Mutating an antibody against a putative endonuclease from Thorsellia anophelis

The binder, an antibody Fv, covers a largely hydrophobic surface of a putative endonuclease from Thorsellia anophelis, made of a stretch of strand and parts of nearby helices and loops. All structures and outcomes described here are predictions from models, and none has been checked by experiment.

Target sequence: MIIINDSTSNPITNTDWCLYMIEDRYESIYTGITNNLTKRFLAHQKGKGAKALRGKSPLRIVYVLTELTHKKAAQLEYKIKQLPRAQKLKIILGEFNPLELI

Starting design: VH: EVQLVESGGGLVQPGGSLRLSCAASGFTFKFYIMHWVRQAPGKGLEWVAKIFNAVGTTYYADSVKGRFTISADTSKNTAYLQMNSLRAEDTAVYYCSRTEIKASLHGMAYWGQGTLVTVSS VL: DIQMTQSPSSLSASVGDRVTITCRASQDTPISVAWYQQKPGKAPKLLIYSTTNLQSGVPSRFSGSRSGTDFTLTISSLQPEDFATYYCQQDLLWLPGTFGQGTKVEIK

Backbone model:
């Protein structure tokens, strides 16, 4: 059984954001950020999320970095989206720490 | 300090059921991947299952698919392994473990003490 | 699923020896590998994560590397406390966390 509701965010630090990467059926890598990964990923899977992912199921999460502020998550998203696939793969494999980009 | 404490092991007959618990403390439970790993007496490590609570994704070894269910209760910081239709080959020490860093870094840096499951008539 | 075939299954070595243990992945795909040490009656201890990264508190004589589908743990100068069993593990987020069969390092 999976417990999907988590209301334990810390408002003072505001680190309830994550950065994630999704691989679609064409093996393209989508990068996104959210403060509710469970809800956001479900929306992507149902075709109610990002237009870039619609019609491209199956989708799978291939990377997650948690405990980010919104600002840091947005900075990382901007930097990571500009990287070539080979560098995104190094991040996914744990060979490069993406926090070093900001 | 990160701590993981397994419980719920014991002696059970073939075909029986057990539920293992892994009580966690010292970290924000939902942000990590939790694993169950087992080791039969005198044998190597065998990965059993993992769960990423934030996404709700679970994965299982082929040897336990359909019989075992991993779950978690984030309000109690506890992971579970429900083991049904137990067989003699499920006899092992069961460890729970946690990844080194949140979510996507690889490697299990923290391990519990293990709990013994014996499946015997 | 990706299988990890670990070799050798055992080896005998002396203090000071250079020891090399190899795991081969069954598929030529990008994966991440962790290495563990285990002593009798104890839980495994993480040595190397993400193929090459030394875990905090682990001596620098341990190193990890990759060449194609072959992943290697090296102990540059074996110490008395290094006699143990070593395991490799593939562990990507979306894949089962498969272990190699283990390598027992024994005193010669």
């Amino acid at each position: 059984m999976i417990i999907i509701n988590d209301s334990t965010s810390n408002p003072i630090t505001n680190t309830d954001w994550c950065l994630y990467m999704i691989e679609d059926r064409y093996e393209s890598i989508y990068t996104g950020i959210t403060n509710n990964l469970t809800k956001r990923f479900l929306a992507h899977q149902k075709g109610k999320g990002a237009k870039a992912l619609r019609g491209k199921s199956p989708l799978r999460i291939v990377y997650v970095l948690t405990e980010l502020t919104h600002k840091k998550a947005a900075q990382l998203e901007y930097k990571i989206k500009q990287l070539p696939r080979a560098q995104k793969l190094k991040i996914i494999l744990g060979e490069f720490n993406p926090l070093e980009l900001i | 300090e990160v701590q993981l404490v397994e419980s719920g092991g014991g002696l059970v007959q073939p075909g029986g059921s057990l539920r293992l618990s892994c009580a966690a403390s010292g970290f924000t439970f939902k942000f990590y991947i939790m694993h169950w790993v087992r080791q039969a007496p005198g044998k190597g490590l065998e990965w059993v299952a993992k769960i990423f609570n934030a996404v709700g994704t679970t994965y299982y070894a082929d040897s336990v698919k359909g019989r075992f269910t991993i779950s978690a209760d984030t309000s109690k910081n506890t992971a579970y392994l429900q083991m049904n239709s137990l067989r003699a080959e499920d006899t092992a020490v069961y460890y729970c473990s946690r990844t080194e860093i949140k979510a996507s870094l690889h490697g299990m840096a923290y391990w519990g003490q293990g709990t013994l499951v014996t499946v015997s008539s | 699923d990706i299988q990890m075939t670990q070799s050798p299954s055992s080896l005998s070595a002396s203090v000071g020896d250079r020891v090399t243990i190899t795991c081969r992945a069954s598929q030529d795909t990008p994966i991440s590998v962790a290495w563990y040490q285990q002593k009798p009656g104890k839980a495994p201890k993480l040595l190397i994560y993400s193929t090459t990264n030394l875990q905090s508190g682990v001596p620098s004589r341990f190193s990890g590397s990759r060449s194609g589908t072959d992943f290697t743990l090296t102990i540059s100068s074996l110490q008395p406390e290094d006699f143990a069993t070593y395991y490799c593990q593939q562990d990507l987020l979306w894949l089962p966390g498969t272990f190699g069969q283990g390598t027992k390092v024994e005193i010669k």

Numbering runs sequentially along each chain and follows no antibody scheme. At the start, the heavy-chain loops meet the target around L37, F41 and I61 to E67, while the light-chain loops cover target R60 to Y63 and the region around L93. Each variant is made from, and compared with, the best design so far, called the working design.

1. What do heavy-chain A103G and L105P do? Together they are predicted to strengthen binding. In CDR-H3, A103 only grazes target V64, whereas G103 forms a backbone-to-backbone hydrogen bond with it, perhaps because glycine can approach the strand more closely. L105 has no lasting contact, while P105 brushes target I92, L93 and G94. Contacts with target L37 and V64 also pass from CDR-H2 to heavy-chain F31. Neither mutation is isolated, and both enter the working design.

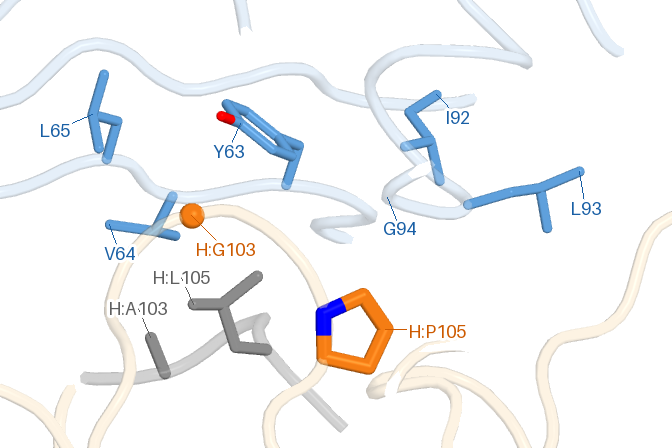
Heavy-chain A103G and L105P near target Y63 to L65 and I92 to G94, with the old binder laid onto the new pose (old side chains gray, new ones orange, target residues blue). These views use one predicted model apiece and draw its polar contacts as dashes; only those that persist from model to model count as bonds in the text.

2. How does a variant with heavy-chain K30V and P105N fare? It underperforms in silico and is dropped. K30, in CDR-H1, lightly touches target D16 and N35, and P105 skims target I92 to G94. Neither replacement holds a contact, so these faint touches may have some value.

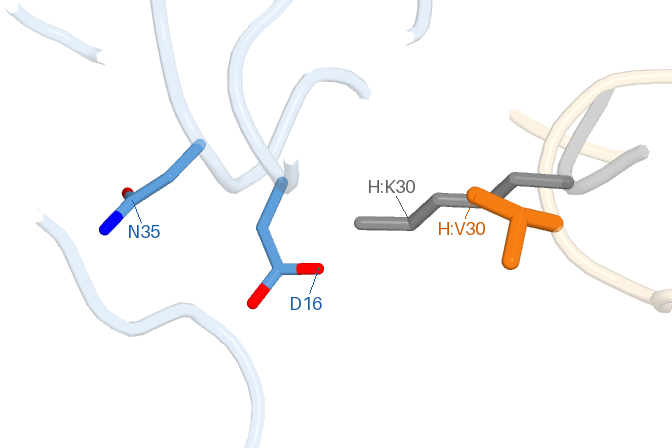
Heavy-chain K30V beside target D16 and N35.

3. What follows from heavy-chain S104I with light-chain P30W? This variant is expected to be a much weaker binder and is set aside. Beforehand, S104 grazes target Y63, I91, I92 and G94, and P30 in CDR-L1 rests on target L93. Afterwards the antibody cannot be placed reliably, so no new contacts can explain the loss.

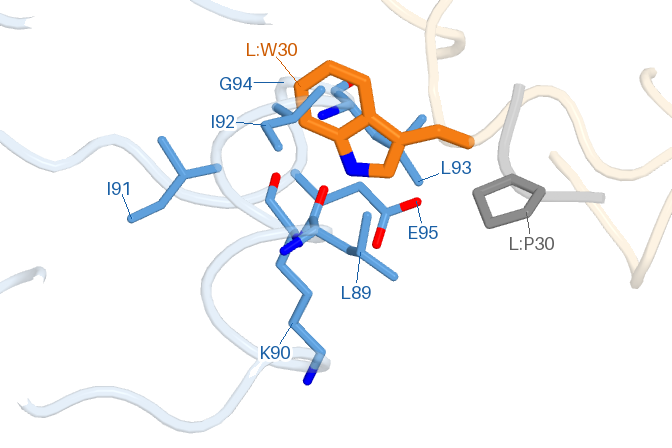
Light-chain P30W near target L89 to E95, with the variant laid onto the earlier design's pose.

4. What is the effect of heavy-chain A54E? It is computed to be strongly unfavorable, so alanine stays. Both residues hydrogen-bond through their backbone to target T38, and glutamate adds contact with target L37 and a hydrogen bond to its backbone. However, heavy-chain F31 loses target L37 and V64, and heavy-chain F52 loses target I61. A longer, charged side chain in CDR-H2 may disturb this hydrophobic cluster.

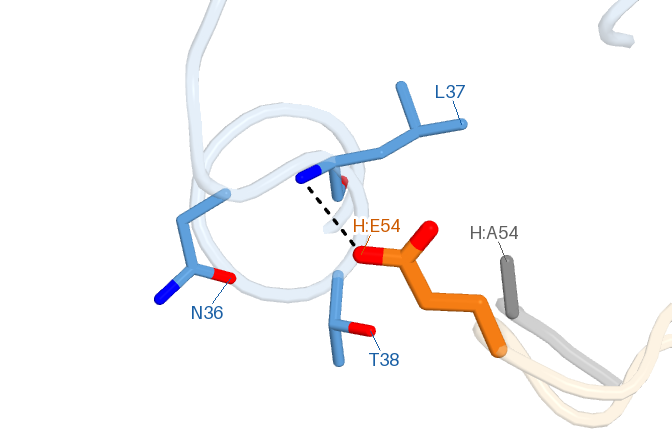
Heavy-chain A54E with target N36, L37 and T38.

5. How do light-chain L92W and W94K, in CDR-L3, perform? They are predicted to weaken binding greatly and are not kept. W92 adds target I92 to an existing contact with target L93. K94 keeps target V62 and forms a salt bridge with target E23, but gives up tryptophan's contacts with target R60 and I92, including a hydrogen bond to R60. The pose shifts. The salt bridge may be a poor trade for a broad ring, though either mutation could be responsible.

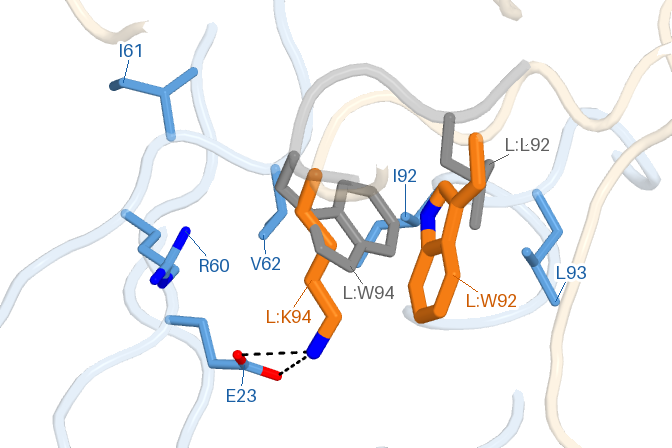
Light-chain L92W and W94K among target E23, R60 to V62, I92 and L93.

6. What about heavy-chain V55N with light-chain S50K? The pair underperforms badly in silico and is discarded. V55 lies against target F41 and I61, while S50 in CDR-L2 skims target L93 and G94. The variant has no dependable pose. Polar asparagine plausibly suits valine's nonpolar patch poorly, but its effect cannot be separated from the lysine's.

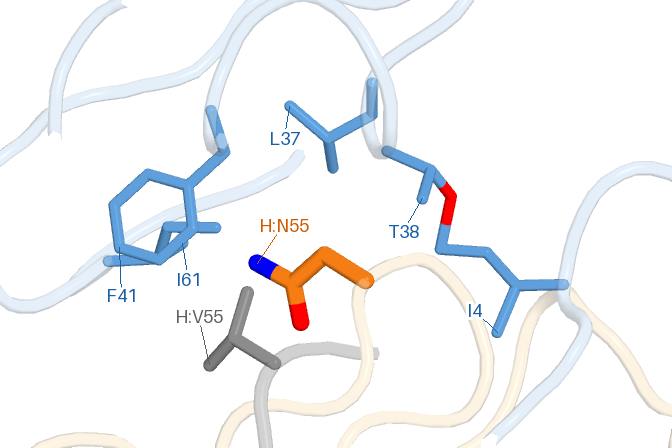
Heavy-chain V55N near target L37, F41 and I61.

7. What happens with heavy-chain F31N and G103L? A weaker binder is expected, and the working design stands. F31 touches target L37, V64 and T66, of which N31 retains only T66. L103 loses glycine's backbone bond to target V64 and merely brushes target L65 and N97. The pose shifts, and contacts gained elsewhere apparently fail to compensate.

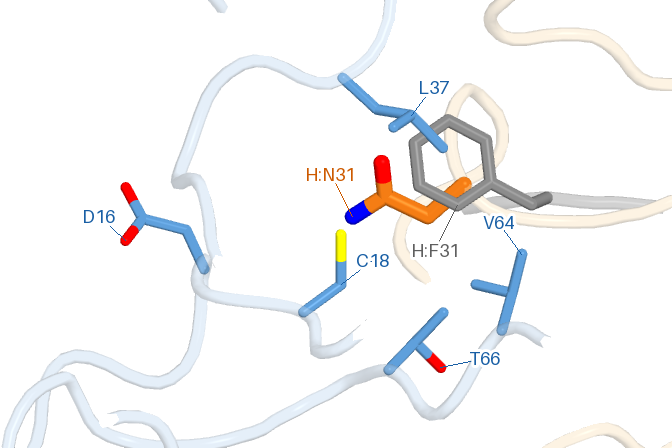
Heavy-chain F31N near target L37, V64 and T66.

8. How do heavy-chain F31A and S104N compare with the working design? They are computed to be unfavorable and are left out. A31 loses all of the ring's contacts, and N104 grazes target L65 and G94 where serine grazes Y63, I91, I92 and G94. The pose shifts, with light-chain R66 forming a salt bridge to target E95. Like variant 7, this suggests that the ring matters without isolating it.

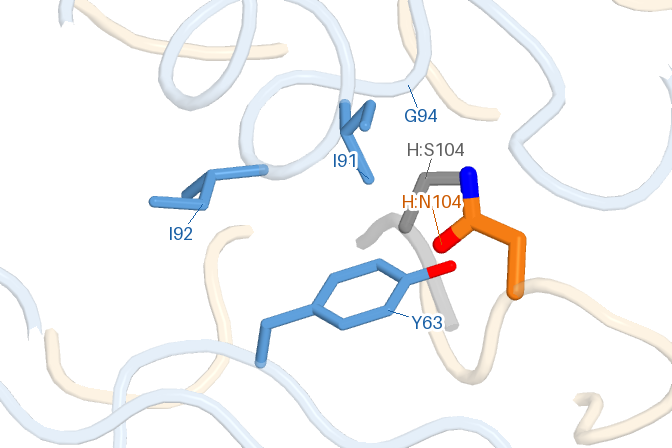
Heavy-chain S104N with target Y63, I91, I92 and G94.

9. What do light-chain I31P and W94Q bring? They are predicted to weaken binding sharply, and neither is retained. I31 only brushes target L93, whereas W94 spans target R60, V62 and I92. Losing tryptophan seems the likelier cause, but the variant's placement is too uncertain to tell.

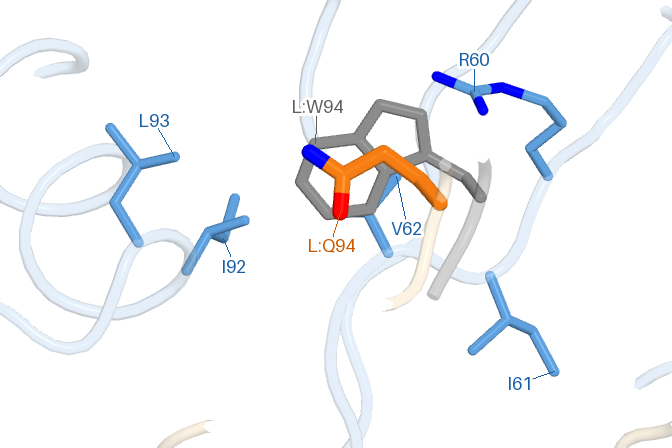
Light-chain W94Q near target R60, V62 and I92.

10. Where do heavy-chain V55I and S104D lead? The variant underperforms by a wide margin in silico and is dropped. Isoleucine adds bulk where valine meets target F41 and I61, and aspartate puts a charge near target Y63, I91 and I92. Either could fit poorly, but there is no trustworthy pose to show it.

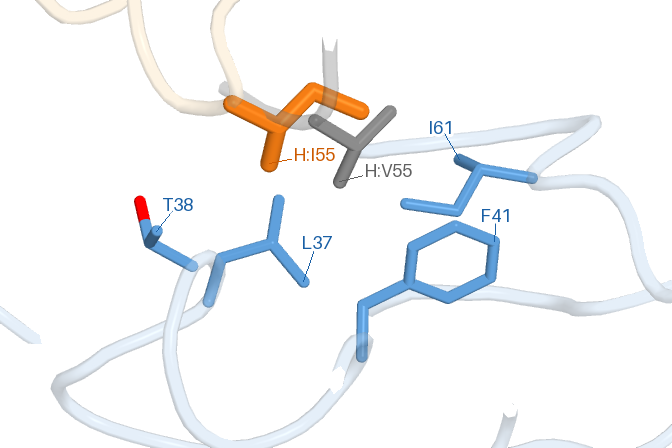
Heavy-chain V55I beside target L37, T38, F41 and I61.

11. What results from heavy-chain F52S and K102R? The combination is computed to be highly unfavorable and is not adopted. F52 leans on target I61, and K102 lightly touches target V64 and L65. Serine removes a hydrophobic ring, which is one possible cause, but the new contacts cannot be modelled reliably.

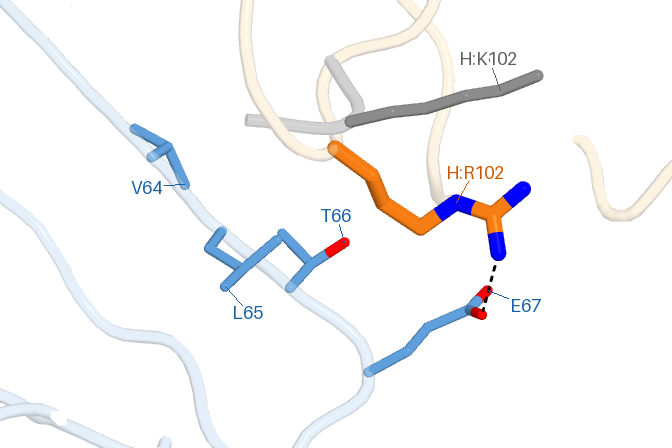
Heavy-chain K102R along target V64 to E67.

12. How does heavy-chain F31Y fare? It outperforms the working design in silico and is carried forward. Phenylalanine touches target L37, V64 and T66, while tyrosine concentrates on L37 and also hydrogen-bonds to its backbone. The added hydroxyl probably anchors the ring. In addition, heavy-chain K30 gains a hydrogen bond to the backbone of target N35, and light-chain L93 settles against target I61 and V62.

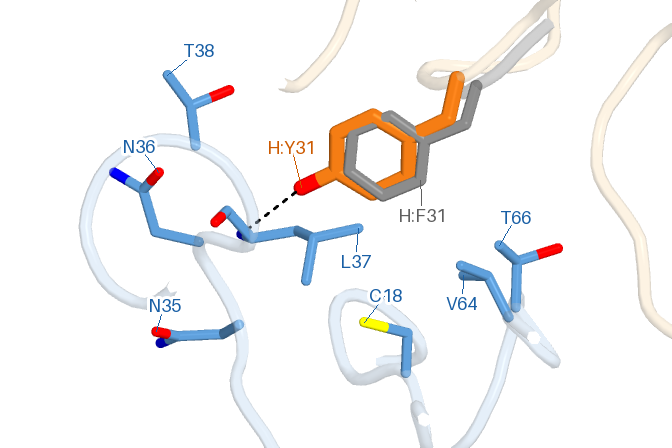
Heavy-chain F31Y near target N35 to T38, V64 and T66.

13. What do heavy-chain F29G and light-chain T29K do? The variant is expected to be a stronger binder and becomes the working design. Glycine gives up F29's contact with target E67, and light-chain position 29 has no persistent contact before or after. The contacts do not explain the gain.

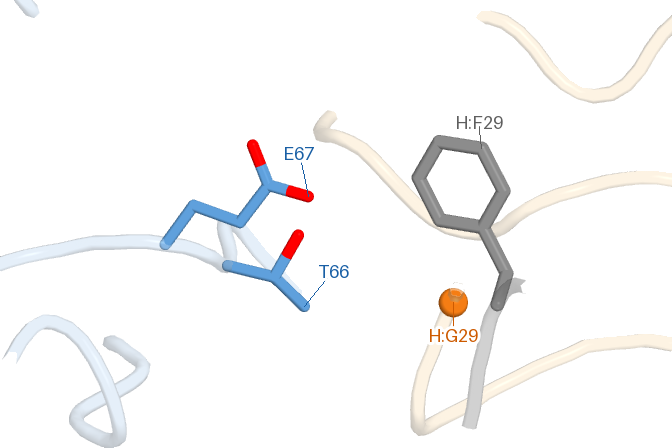
Heavy-chain F29G beside target T66 and E67.

14. What is the effect of light-chain P30Y? Predicted binding is about the same, so proline stays. Tyrosine exchanges proline's contact with target L93 for one with target L89, and hydrogen-bonds to target E23 and R85. The gains and the loss may cancel.

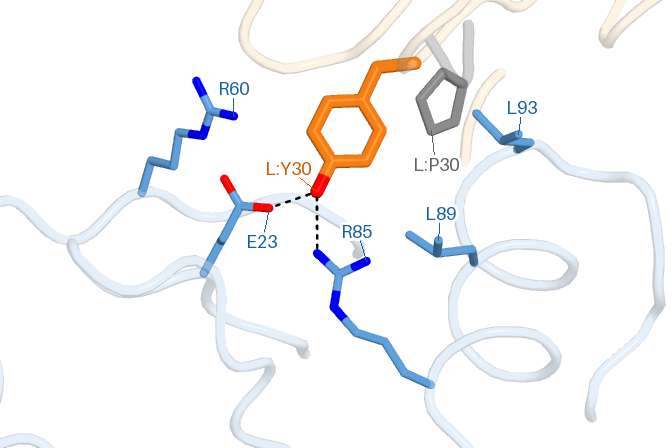
Light-chain P30Y among target E23, R85, L89 and L93.

15. How do heavy-chain A54M and light-chain I31V perform? They are predicted to weaken binding and are set aside. A54 now rests against target L37, a contact that methionine loses while keeping the backbone bond to target T38. V31 grazes target L93 just as isoleucine does. Taken with variant 4, this suggests that position 54 suits a small residue.

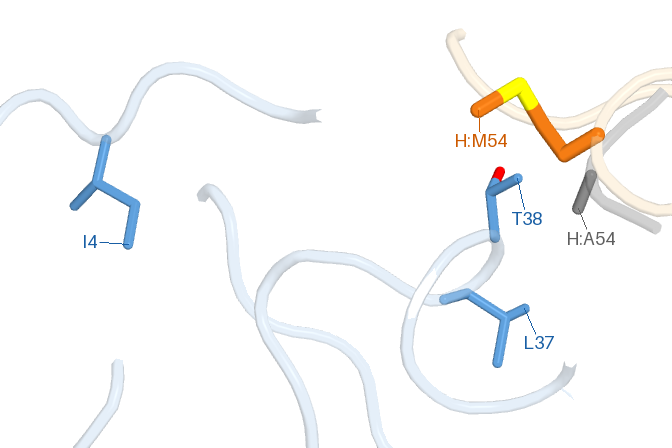
Heavy-chain A54M with target I4, L37 and T38.

16. What happens with heavy-chain S104K? It is computed to be roughly neutral and is not kept. Serine's light contacts with target Y63 and I91 to G94 give way to lysine's with target Y63 to L65. The backbone bond of heavy-chain G103 moves from target V64 to T66. Light-chain L93 loses target I61 and V62, perhaps offset by heavy-chain F52 and K102 gaining target V64 and E67, respectively.

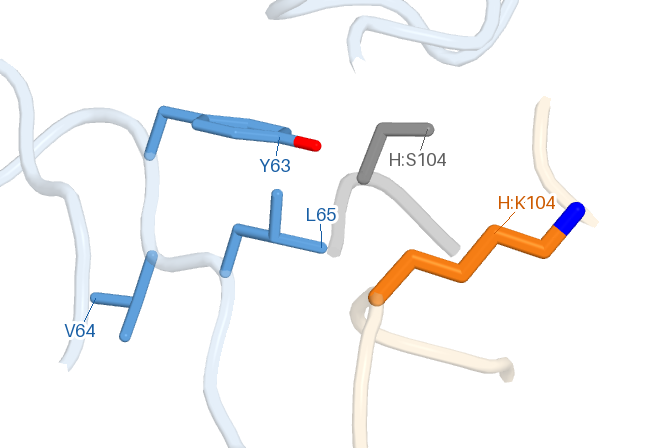
Heavy-chain S104K near target Y63 to L65, with the old binder laid onto the new pose.

17. What follows from heavy-chain Y31R and F52Y? A far weaker binder is expected, and both are discarded. R31 touches target T66 but loses tyrosine's contact and hydrogen bond with target L37. Y52 keeps target I61 and adds V64. Heavy-chain K30 trades its bond to target N35 for a salt bridge with target D16. The lost hold on L37 is a plausible cause, although F52Y may contribute.

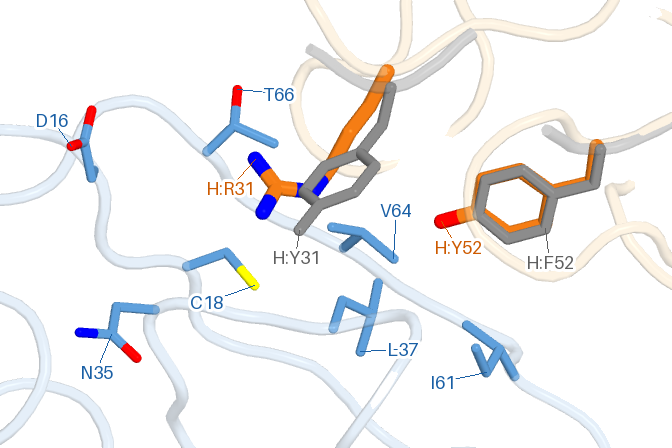
Heavy-chain Y31R and F52Y near target D16, N35, L37, I61, V64 and T66.

18. What about heavy-chain K30E and K102N? They perform on a par with the working design in silico, which stays unchanged. E30 loses the hydrogen bond to target N35. Where K102 skims target V64 to E67, N102 hydrogen-bonds to both the backbone and side chain of T66, but heavy-chain I101 loses its own bond to that residue. These exchanges appear to balance.

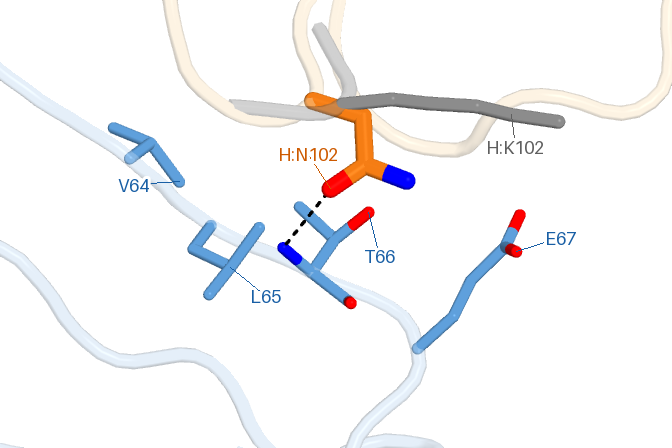
Heavy-chain K102N along target V64 to E67.

The best design overall is variant 13, which carries heavy-chain F29G, F31Y, A103G and L105P with light-chain T29K. It is expected to be a far stronger binder than the start, and its interface is predicted with confidence.

Final design: VH: EVQLVESGGGLVQPGGSLRLSCAASGFTGKYYIMHWVRQAPGKGLEWVAKIFNAVGTTYYADSVKGRFTISADTSKNTAYLQMNSLRAEDTAVYYCSRTEIKGSPHGMAYWGQGTLVTVSS VL: DIQMTQSPSSLSASVGDRVTITCRASQDKPISVAWYQQKPGKAPKLLIYSTTNLQSGVPSRFSGSRSGTDFTLTISSLQPEDFATYYCQQDLLWLPGTFGQGTKVEIK

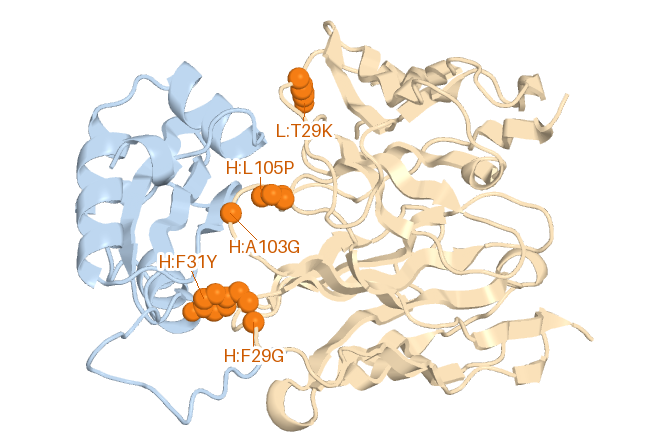
The whole final complex, with the target pale blue, the binder pale orange and side chains that differ from the start as orange spheres.

Against this target, the predictions favor hydrophobic contact secured by hydrogen bonds involving the backbone. On the heavy-chain side, that means tyrosine at 31 against target L37, a small residue at 54 beside target T38, and nonpolar F52 and V55 over target I61 and F41. Heavy-chain I101 and G103 bond through their backbones to target T66 and V64, with P105 nearby. On the light-chain side, P30 and L92 cover target L93, while light-chain L93 and the broad ring of W94 together cover target R60 to V62 and I92.

The preferences at heavy-chain 31 and 54 have support from single mutations, while the rest are inferred mainly from pairs and contacts. The predictions argue against enlarging heavy-chain 54 and, more tentatively, against enlarging heavy-chain 103, replacing heavy-chain V55, or removing the rings at heavy-chain 31 and 52 or light-chain 94. They do not favor adding a salt bridge or hydrogen bond at the expense of the hydrophobic contacts.